A binder for this site on Phage-like protein has to solve two chemical problems at once: covering hydrophobic side chains on the target's strands, and satisfying the hydrogen-bonding groups of a neighbouring polar loop.

Target sequence: MKAHVSSREYQDNGNKRIYTLTDGSVVIEYPNLPGKSRFNFFNHCGNTVHKNQQRVAMKQAVEHHKKQWKVKP

Starting antibody Fv: VH: EVQLVQSGAEVKKPGSSVKVSCKASGGNFSIAEFSWVRQAPGQGLEWMGVIILLSGRTNYAQKFQGRVTITADESTSTAYMELSSLRSEDTAVYYCARWDYDDDSDNAVLYWGQGTLVTVSS VL: NFMLTQPHSVSESPGKTVTISCTRSSGSFRSSSVQWYQQRPGSAPTTVIYDNNKRPSGVPDRFSGSIDSSSNSASLTISGLKTEDEADYYCQSKDIVELGEVFGGGTKLTVL

The two are predicted to dock like this:
């Protein structure tokens, strides 16, 4: 089963966005930073995710969540 | 296995700066995380900051904000910590510590350098 | 931001078992992310427990770690104490939201 966003939290006036996924992993987004600095990825143990395929899947879960949030009435 | 070798001891005057190096061997430098931790004589471990090479992010403990700069040079596999505006209470052993992983799971183990004594005296 | 609190010292005889506590001041431990470090006099720290209860290669199985969610604490347990276990022990946890690390104050273990 793919993990998806179970909660989100905004800090720093929206410039730091914390997404918790259903498997306990966490994505932190800094929307104002470019490239690789925009996202940090942590597993459920709090360790940095180093495998590219896993980071891509986590980023996709965040992007899917954003699309659903924008469409909800 | 990850090995970390730090630069030698330094004696500094108050108001000056120090830059400690930490050369890494083994592991994959480009995905490493380096923390800097200091220990004053007879005291415990005090976290100073981190650089996460994969994202390029740095972060510093509030106590050191504005005085510490952590950098890394991938071409030499070396991390650096620079502390400015030194005071006598900055006399300590400064450790670099590297977070590293195996590929199989969520395992991350912190490996420690040998430490660098920085003495600040007038 | 949170603090980790450890006893200043513990002592026990060779062959016995000791437990060193590490209590978190606010919030809960995140996803089983407590590390324990041993520091012998004059030496750099070394990792004896990571991710709450895992041992690095070369660390004997008489070292174990655990979490107690009800008391918001972690424990390092050393059974079959040996004189070479005499050292300072530090707990540590990451704050991934703030990209920070918190160390406990350290516990001096004396093996009598």
């Amino acid at each position: 089963m793919k993990a998806h966003v179970s909660s989100r939290e905004y800090q720093d006036n929206g410039n730091k966005r914390i997404y918790t996924l259903t498997d306990g992993s966490v994505v932190i987004e800094y929307p104002n930073l470019p490239g690789k600095s925009r996202f940090n990825f942590f597993n459920h143990c709090g360790n940095t995710v180093h495998k590219n395929q896993q980071r891509v899947a986590m980023k996709q879960a965040v992007e899917h969540h954003k699309k659903q949030w924008k469409v909800k009435p | 296995e990850v090995q970390l070798v730090q630069s030698g001891a330094e004696v500094k005057k108050p108001g000056s700066s120090v830059k400690v190096s930490c050369k890494a061997s083994g592991g994959n430098f480009s995905i490493a995380e380096f923390s800097w931790v200091r220990q004053a004589p007879g005291q415990g471990l005090e976290w100073m900051g981190v650089i996460i090479l994969l994202s390029g992010r740095t972060n510093y403990a509030q106590k050191f904000q504005g005085r510490v700069t952590i950098t890394a040079d991938e071409s030499t596999s070396t991390a650096y910590m620079e502390l400015s505006s030194l005071r006598s209470e900055d006399t300590a052993v400064y450790y670099c510590a590297r977070w590293d992983y195996d590929d199989d799971s969520d395992n991350a183990v912190l490996y420690w350098g040998q430490g660098t004594l920085v003495t600040v005296s007038s | 931001n949170f603090m980790l609190t450890q006893p200043h010292s513990v002592s026990e005889s060779p062959g016995k078992t000791v437990t060193i506590s590490c209590t978190r001041s606010s919030g809960s431990f995140r996803s089983s992310s407590v590390q324990w470090y041993q520091q012998r006099p004059g030496s750099a720290p070394t990792t004896v427990i990571y991710d709450n209860n895992k041992r690095p290669s070369g660390v004997p199985d008489r070292f174990s770690g655990s979490i107690d969610s009800s008391s918001n604490s972690a424990s390092l347990t050393i059974s079959g104490l040996k004189t070479e276990d005499e050292a300072d022990y530090y707990c540590q946890s990451k704050d991934i939201v703030e990209l920070g690390e918190v160390f406990g104050g350290g516990t001096k273990l004396t093996v009598l």

All structures and outcomes here are model predictions, and none comes from an experiment. Residues are numbered sequentially along each chain, and each candidate is compared with the working design, the best so far.

Problem: What do light-chain S31->Y and I96->V do to the starting design?

Solution: Predicted affinity is essentially unchanged, so neither is kept. Tyrosine, like serine, only grazes the target. Valine still rests against target F42 and G46 but gives up V26.

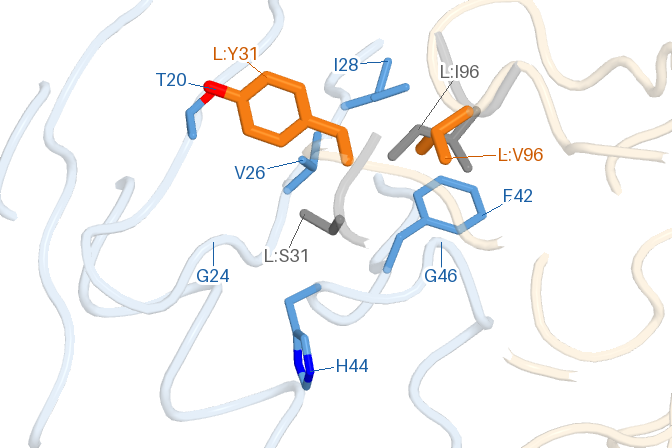
Light-chain I96->V and S31->Y near target V26, F42 and H44, with old side chains gray, new ones orange and target residues blue. Throughout, dashed lines are the polar contacts of just the one model drawn; some don't hold up in repeat predictions, and the text doesn't count them.

Problem: How do heavy-chain I31->Y and A108->Y fare?

Solution: The candidate scores level with the working design and is set aside. Position 31 still meets target H50, and heavy-chain Y108 adds hydrogen bonds to target T48 and H50. However, the pose shifts and sheds contacts with target L33, S37 and R55, perhaps cancelling the gain.

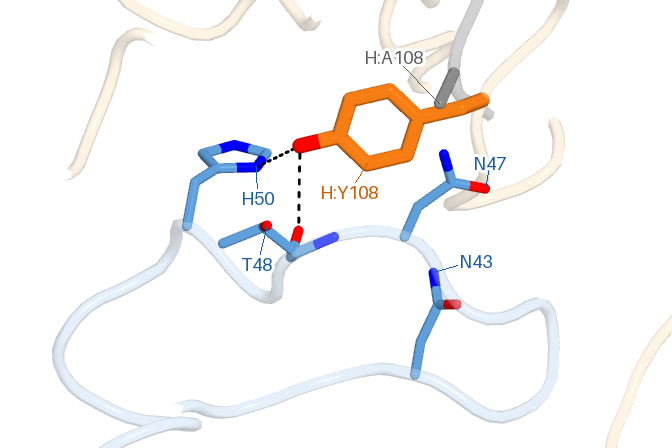
Heavy-chain A108->Y beside target N47, T48 and H50.

Problem: What follows from heavy-chain E33->D with light-chain V97->P?

Solution: Predicted affinity increases greatly, and both edits are kept. The shorter aspartate retains the hydrogen bond to target T48. Proline loses target I18 but preserves the backbone bond to K16, and may stiffen its loop. Elsewhere, heavy-chain I52 reaches target F42, and light-chain K94 bonds to target G46 and N47. Neither edit can take sole credit.

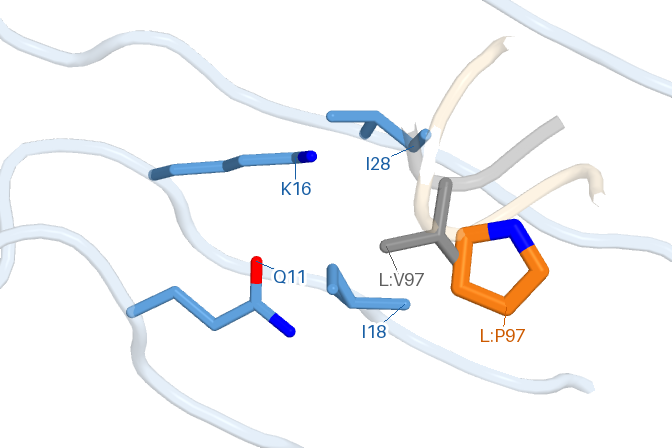
Light-chain V97->P beside target K16 and I18.

Problem: Do light-chain R30->L and K94->L matter?

Solution: Predicted affinity hardly moves, and the working design stands. Position 30 loses a marginal contact with target H44. Leucine at 94 lies against target G46 and N47 without lysine's hydrogen bonds, and new heavy-chain bonds to target N43 and N47 may compensate.

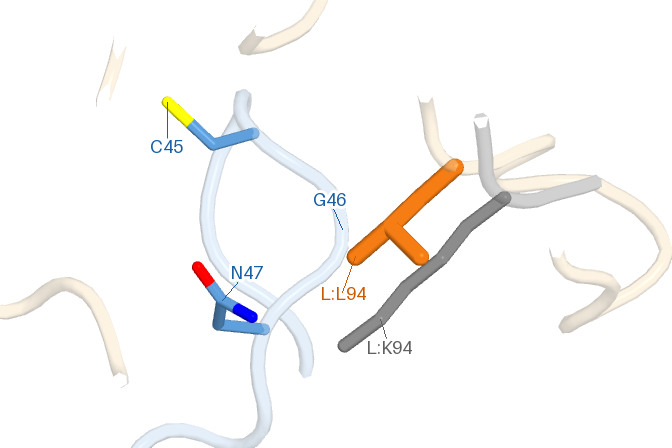
Light-chain K94->L beside target C45, G46 and N47.

Problem: What does heavy-chain D33->K do?

Solution: It makes a far poorer predicted binder and is rejected. Aspartate hydrogen-bonds to target T48, whereas the lysine candidate cannot be placed reliably. A long, positive side chain probably suits this spot badly.

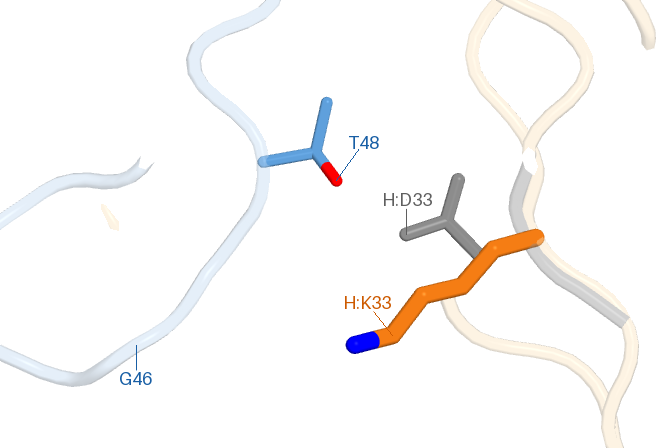
Heavy-chain D33->K, overlaid on the working design's pose, near target G46 and T48.

Problem: How does heavy-chain L53->S with light-chain I96->Y compare?

Solution: It scores below the working design and is dropped. Position 53 only brushes target K36 either way. Tyrosine keeps target V26 but loses F42 and G46, and light-chain backbone bonds to target K16 and C45 disappear. The ring may be too bulky here.

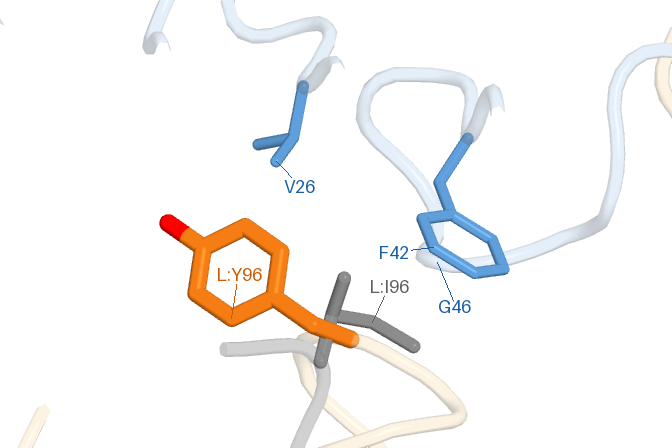
Light-chain I96->Y beside target V26, F42 and G46.

Problem: What is the effect of heavy-chain I31->D?

Solution: Little change in affinity is expected, and isoleucine stays. Aspartate largely gives up the packing against target H50, which suggests that this contact contributes little.

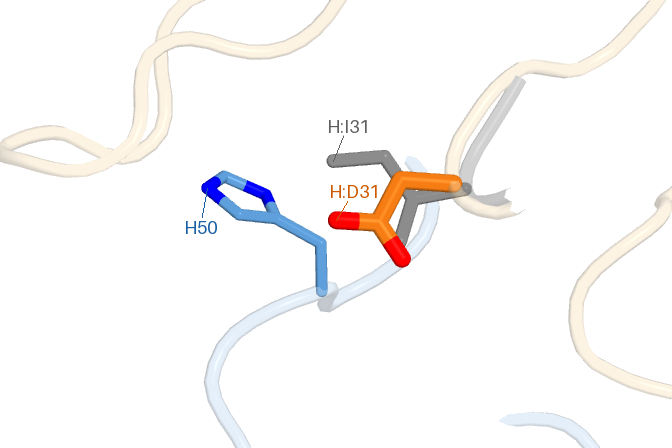
Heavy-chain I31->D beside target H50.

Problem: What happens with heavy-chain Y101->P?

Solution: The candidate is a better predicted binder and becomes the working design. Tyrosine touches target N47, T48 and H50 and bonds to the T48 backbone, while proline touches only H50. The contacts do not explain the gain, though proline may favor a useful loop shape.

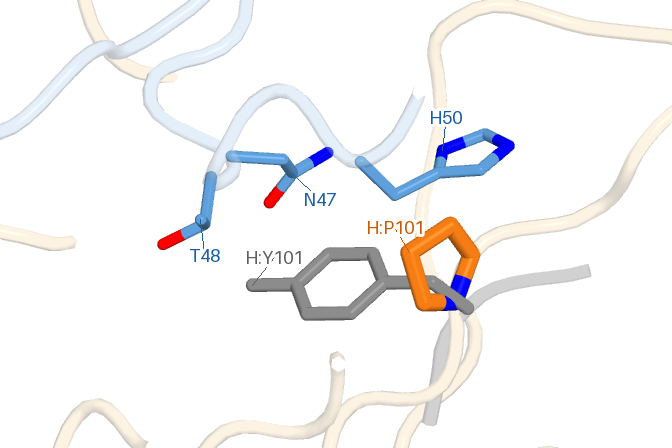
Heavy-chain Y101->P beside target N47, T48 and H50.

Problem: How does heavy-chain L54->F fare?

Solution: Predicted affinity decreases, so leucine stays. Phenylalanine keeps the contact with target R55 and adds K36, leaving the decline unexplained. Touching more of the target need not mean fitting it better.

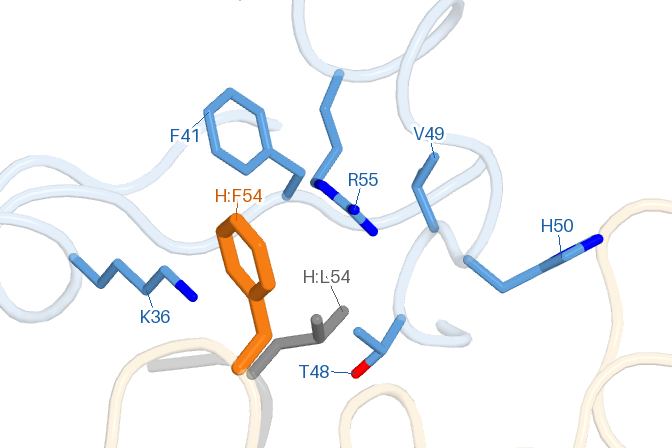
Heavy-chain L54->F near target K36, H50 and R55.

Problem: What comes of heavy-chain D33->A and L54->P?

Solution: The pair is expected to reduce affinity sharply and is discarded. No trustworthy pose emerges. Alanine cannot make aspartate's hydrogen bond to target T48, and proline may distort the loop that meets target R55. Either could be responsible.

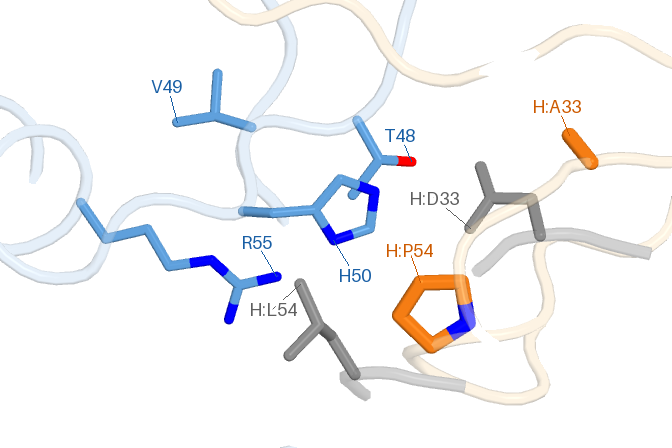
Heavy-chain D33->A and L54->P near target T48, H50 and R55.

Problem: Where does heavy-chain N107->S with light-chain I96->V rank?

Solution: It scores above the working design, and both edits carry forward. Position 107 stays peripheral, while valine covers target V26 as well as F42 and G46. Heavy-chain D106 gains a hydrogen bond to target H44, although light-chain D51 loses one to target N47. Valine brings no gain in its earlier pairing, so serine or the changed surroundings may matter.

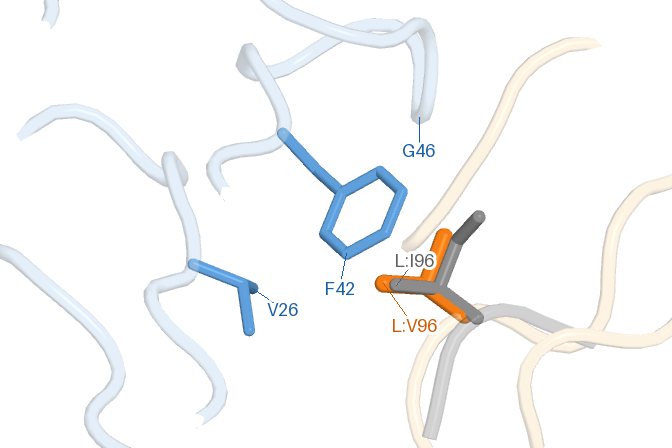
Light-chain I96->V beside target V26, F42 and G46.

Problem: What do heavy-chain D106->Y and S107->I do?

Solution: They give a poorer predicted binder and are dropped. Aspartate nestles against target N43, H44 and C45, bonding to H44 and, through its backbone, to N43 and N47. Neither new residue holds a contact, so losing this polar network is the likely cost.

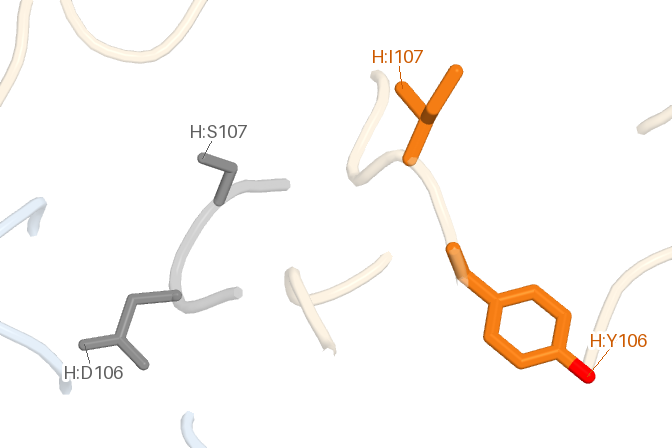
Heavy-chain D106->Y and S107->I, with the old binder overlaid on the new pose.

Problem: How do heavy-chain L54->I and P101->Y compare?

Solution: Predicted affinity stays about level, and neither is adopted. Isoleucine matches leucine's contacts with target H50 and R55, and tyrosine regains a bond to target T48. Proline's earlier advantage is not evident in this pairing.

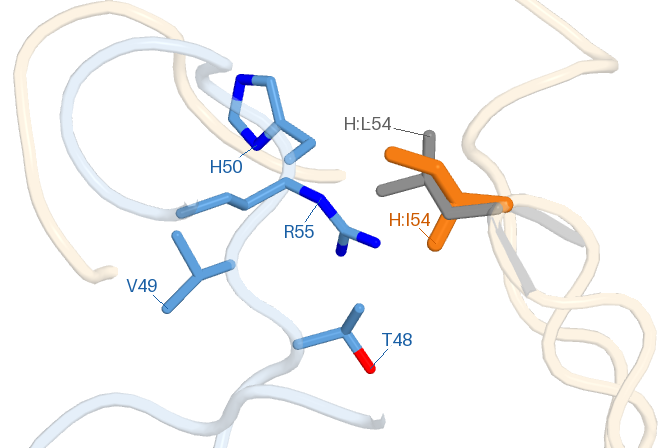
Heavy-chain L54->I near target H50 and R55.

Problem: What follows from light-chain K94->S and V96->I?

Solution: The candidate scores far below the working design, which stands. Position 94 trades its bond to target N47 for one to the C45 backbone, and isoleucine adds contact with target H44. Heavy-chain D106 loses its bond to target H44 and its packing against N43. Since leucine is tolerated at 94, this disturbance may matter more than losing lysine's bond.

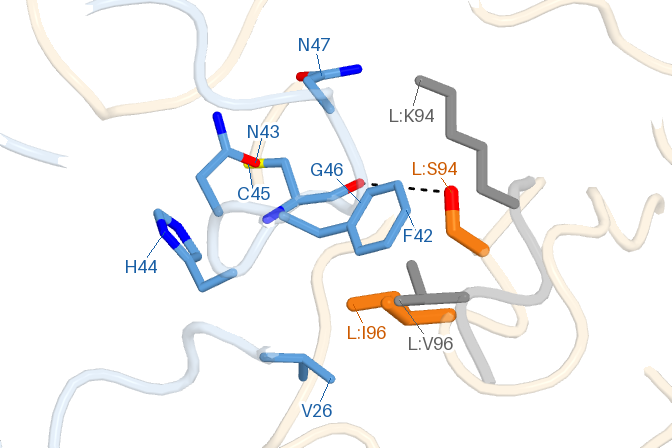
Light-chain K94->S and V96->I near target F42, H44, C45 and N47.

Problem: What is the effect of heavy-chain G56->D and R57->F?

Solution: Together they are expected to enhance affinity, and both are kept. Phenylalanine retains arginine's contacts with target Y30 and N40 and adds L33, plausibly suiting this partly hydrophobic patch. The backbones of heavy-chain S55 and D56 gain hydrogen bonds to target S37.

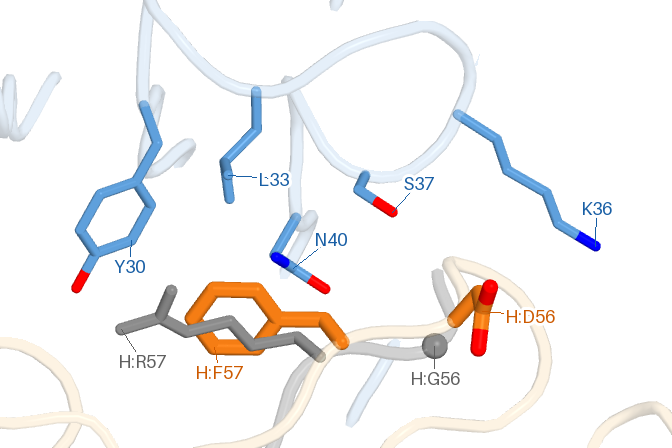
Heavy-chain G56->D and R57->F near target Y30, L33, S37 and N40.

Problem: How does heavy-chain D33->L with light-chain V96->I fare?

Solution: Predicted affinity decreases, and the pair is rejected. Isoleucine meets the same target residues as valine, but leucine cannot hydrogen-bond to target T48 and only skims it. That loss is the likelier cause.

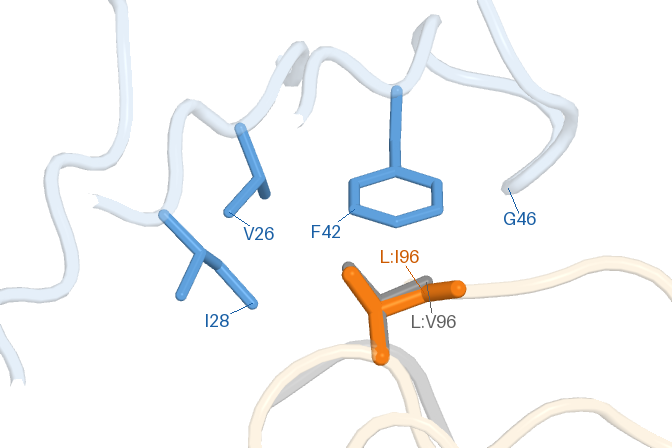
Light-chain V96->I beside target V26, F42 and G46.

Problem: What comes of heavy-chain F57->W with light-chain R30->P?

Solution: This candidate is a poorer predicted binder and is not kept. Tryptophan holds target Y30 but loses L33 and N40, while proline gives up a faint contact with target H44. Backbone bonds to target S37 and C45 also vanish. The larger ring may fit less well, though the edits are not tested separately.

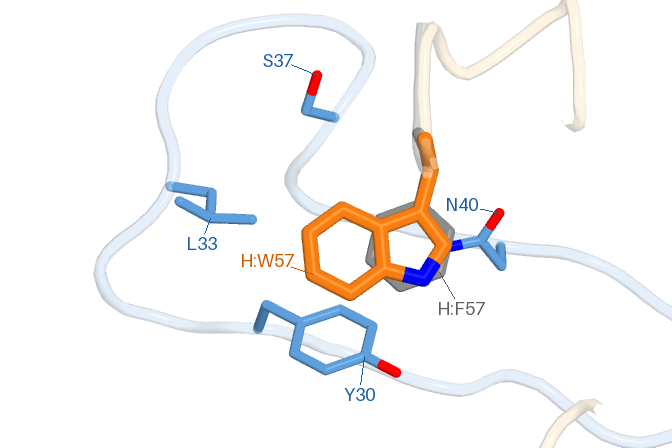
Heavy-chain F57->W near target Y30, L33, S37 and N40.

The best design carries heavy-chain E33->D, G56->D, R57->F, Y101->P and N107->S, with light-chain I96->V and V97->P. It is a far better predicted binder than the start, with a confidently modelled interface.

Final sequence: VH: EVQLVQSGAEVKKPGSSVKVSCKASGGNFSIADFSWVRQAPGQGLEWMGVIILLSDFTNYAQKFQGRVTITADESTSTAYMELSSLRSEDTAVYYCARWDPDDDSDSAVLYWGQGTLVTVSS VL: NFMLTQPHSVSESPGKTVTISCTRSSGSFRSSSVQWYQQRPGSAPTTVIYDNNKRPSGVPDRFSGSIDSSSNSASLTISGLKTEDEADYYCQSKDVPELGEVFGGGTKLTVL

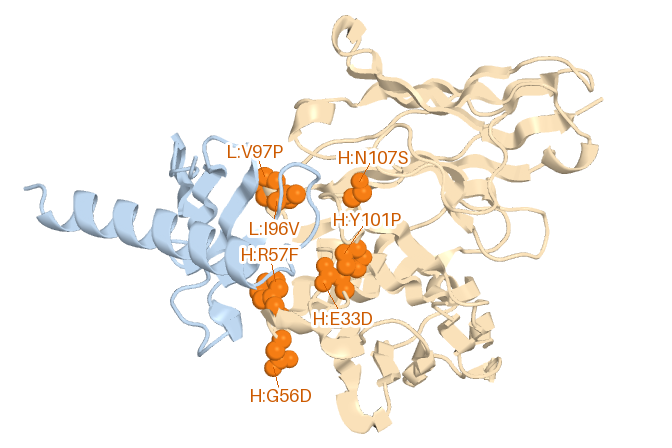
The final complex, with the target pale blue, the binder pale orange and the changed side chains as orange spheres.

Along the target's polar loop, the predictions favor short hydrogen-bonding side chains: aspartate at heavy-chain 33 for target T48, and at heavy-chain 106 for target N43, H44 and N47. For packing, they favor moderate size: valine at light-chain 96 against target V26 and F42, phenylalanine at heavy-chain 57 against target Y30 and L33, and leucine or isoleucine at heavy-chain 54. Backbone bonds to target K16, S37 and C45 complete the interface, and proline suits light-chain 97 and heavy-chain 101.

The predictions argue against lysine or nonpolar residues at heavy-chain 33, aromatic rings at heavy-chain 54 and 106 or light-chain 96, tryptophan at heavy-chain 57, and serine at light-chain 94. Most of these preferences rest on paired edits, so the firmest warnings are against heavy-chain D33->K and L54->F, each tested alone.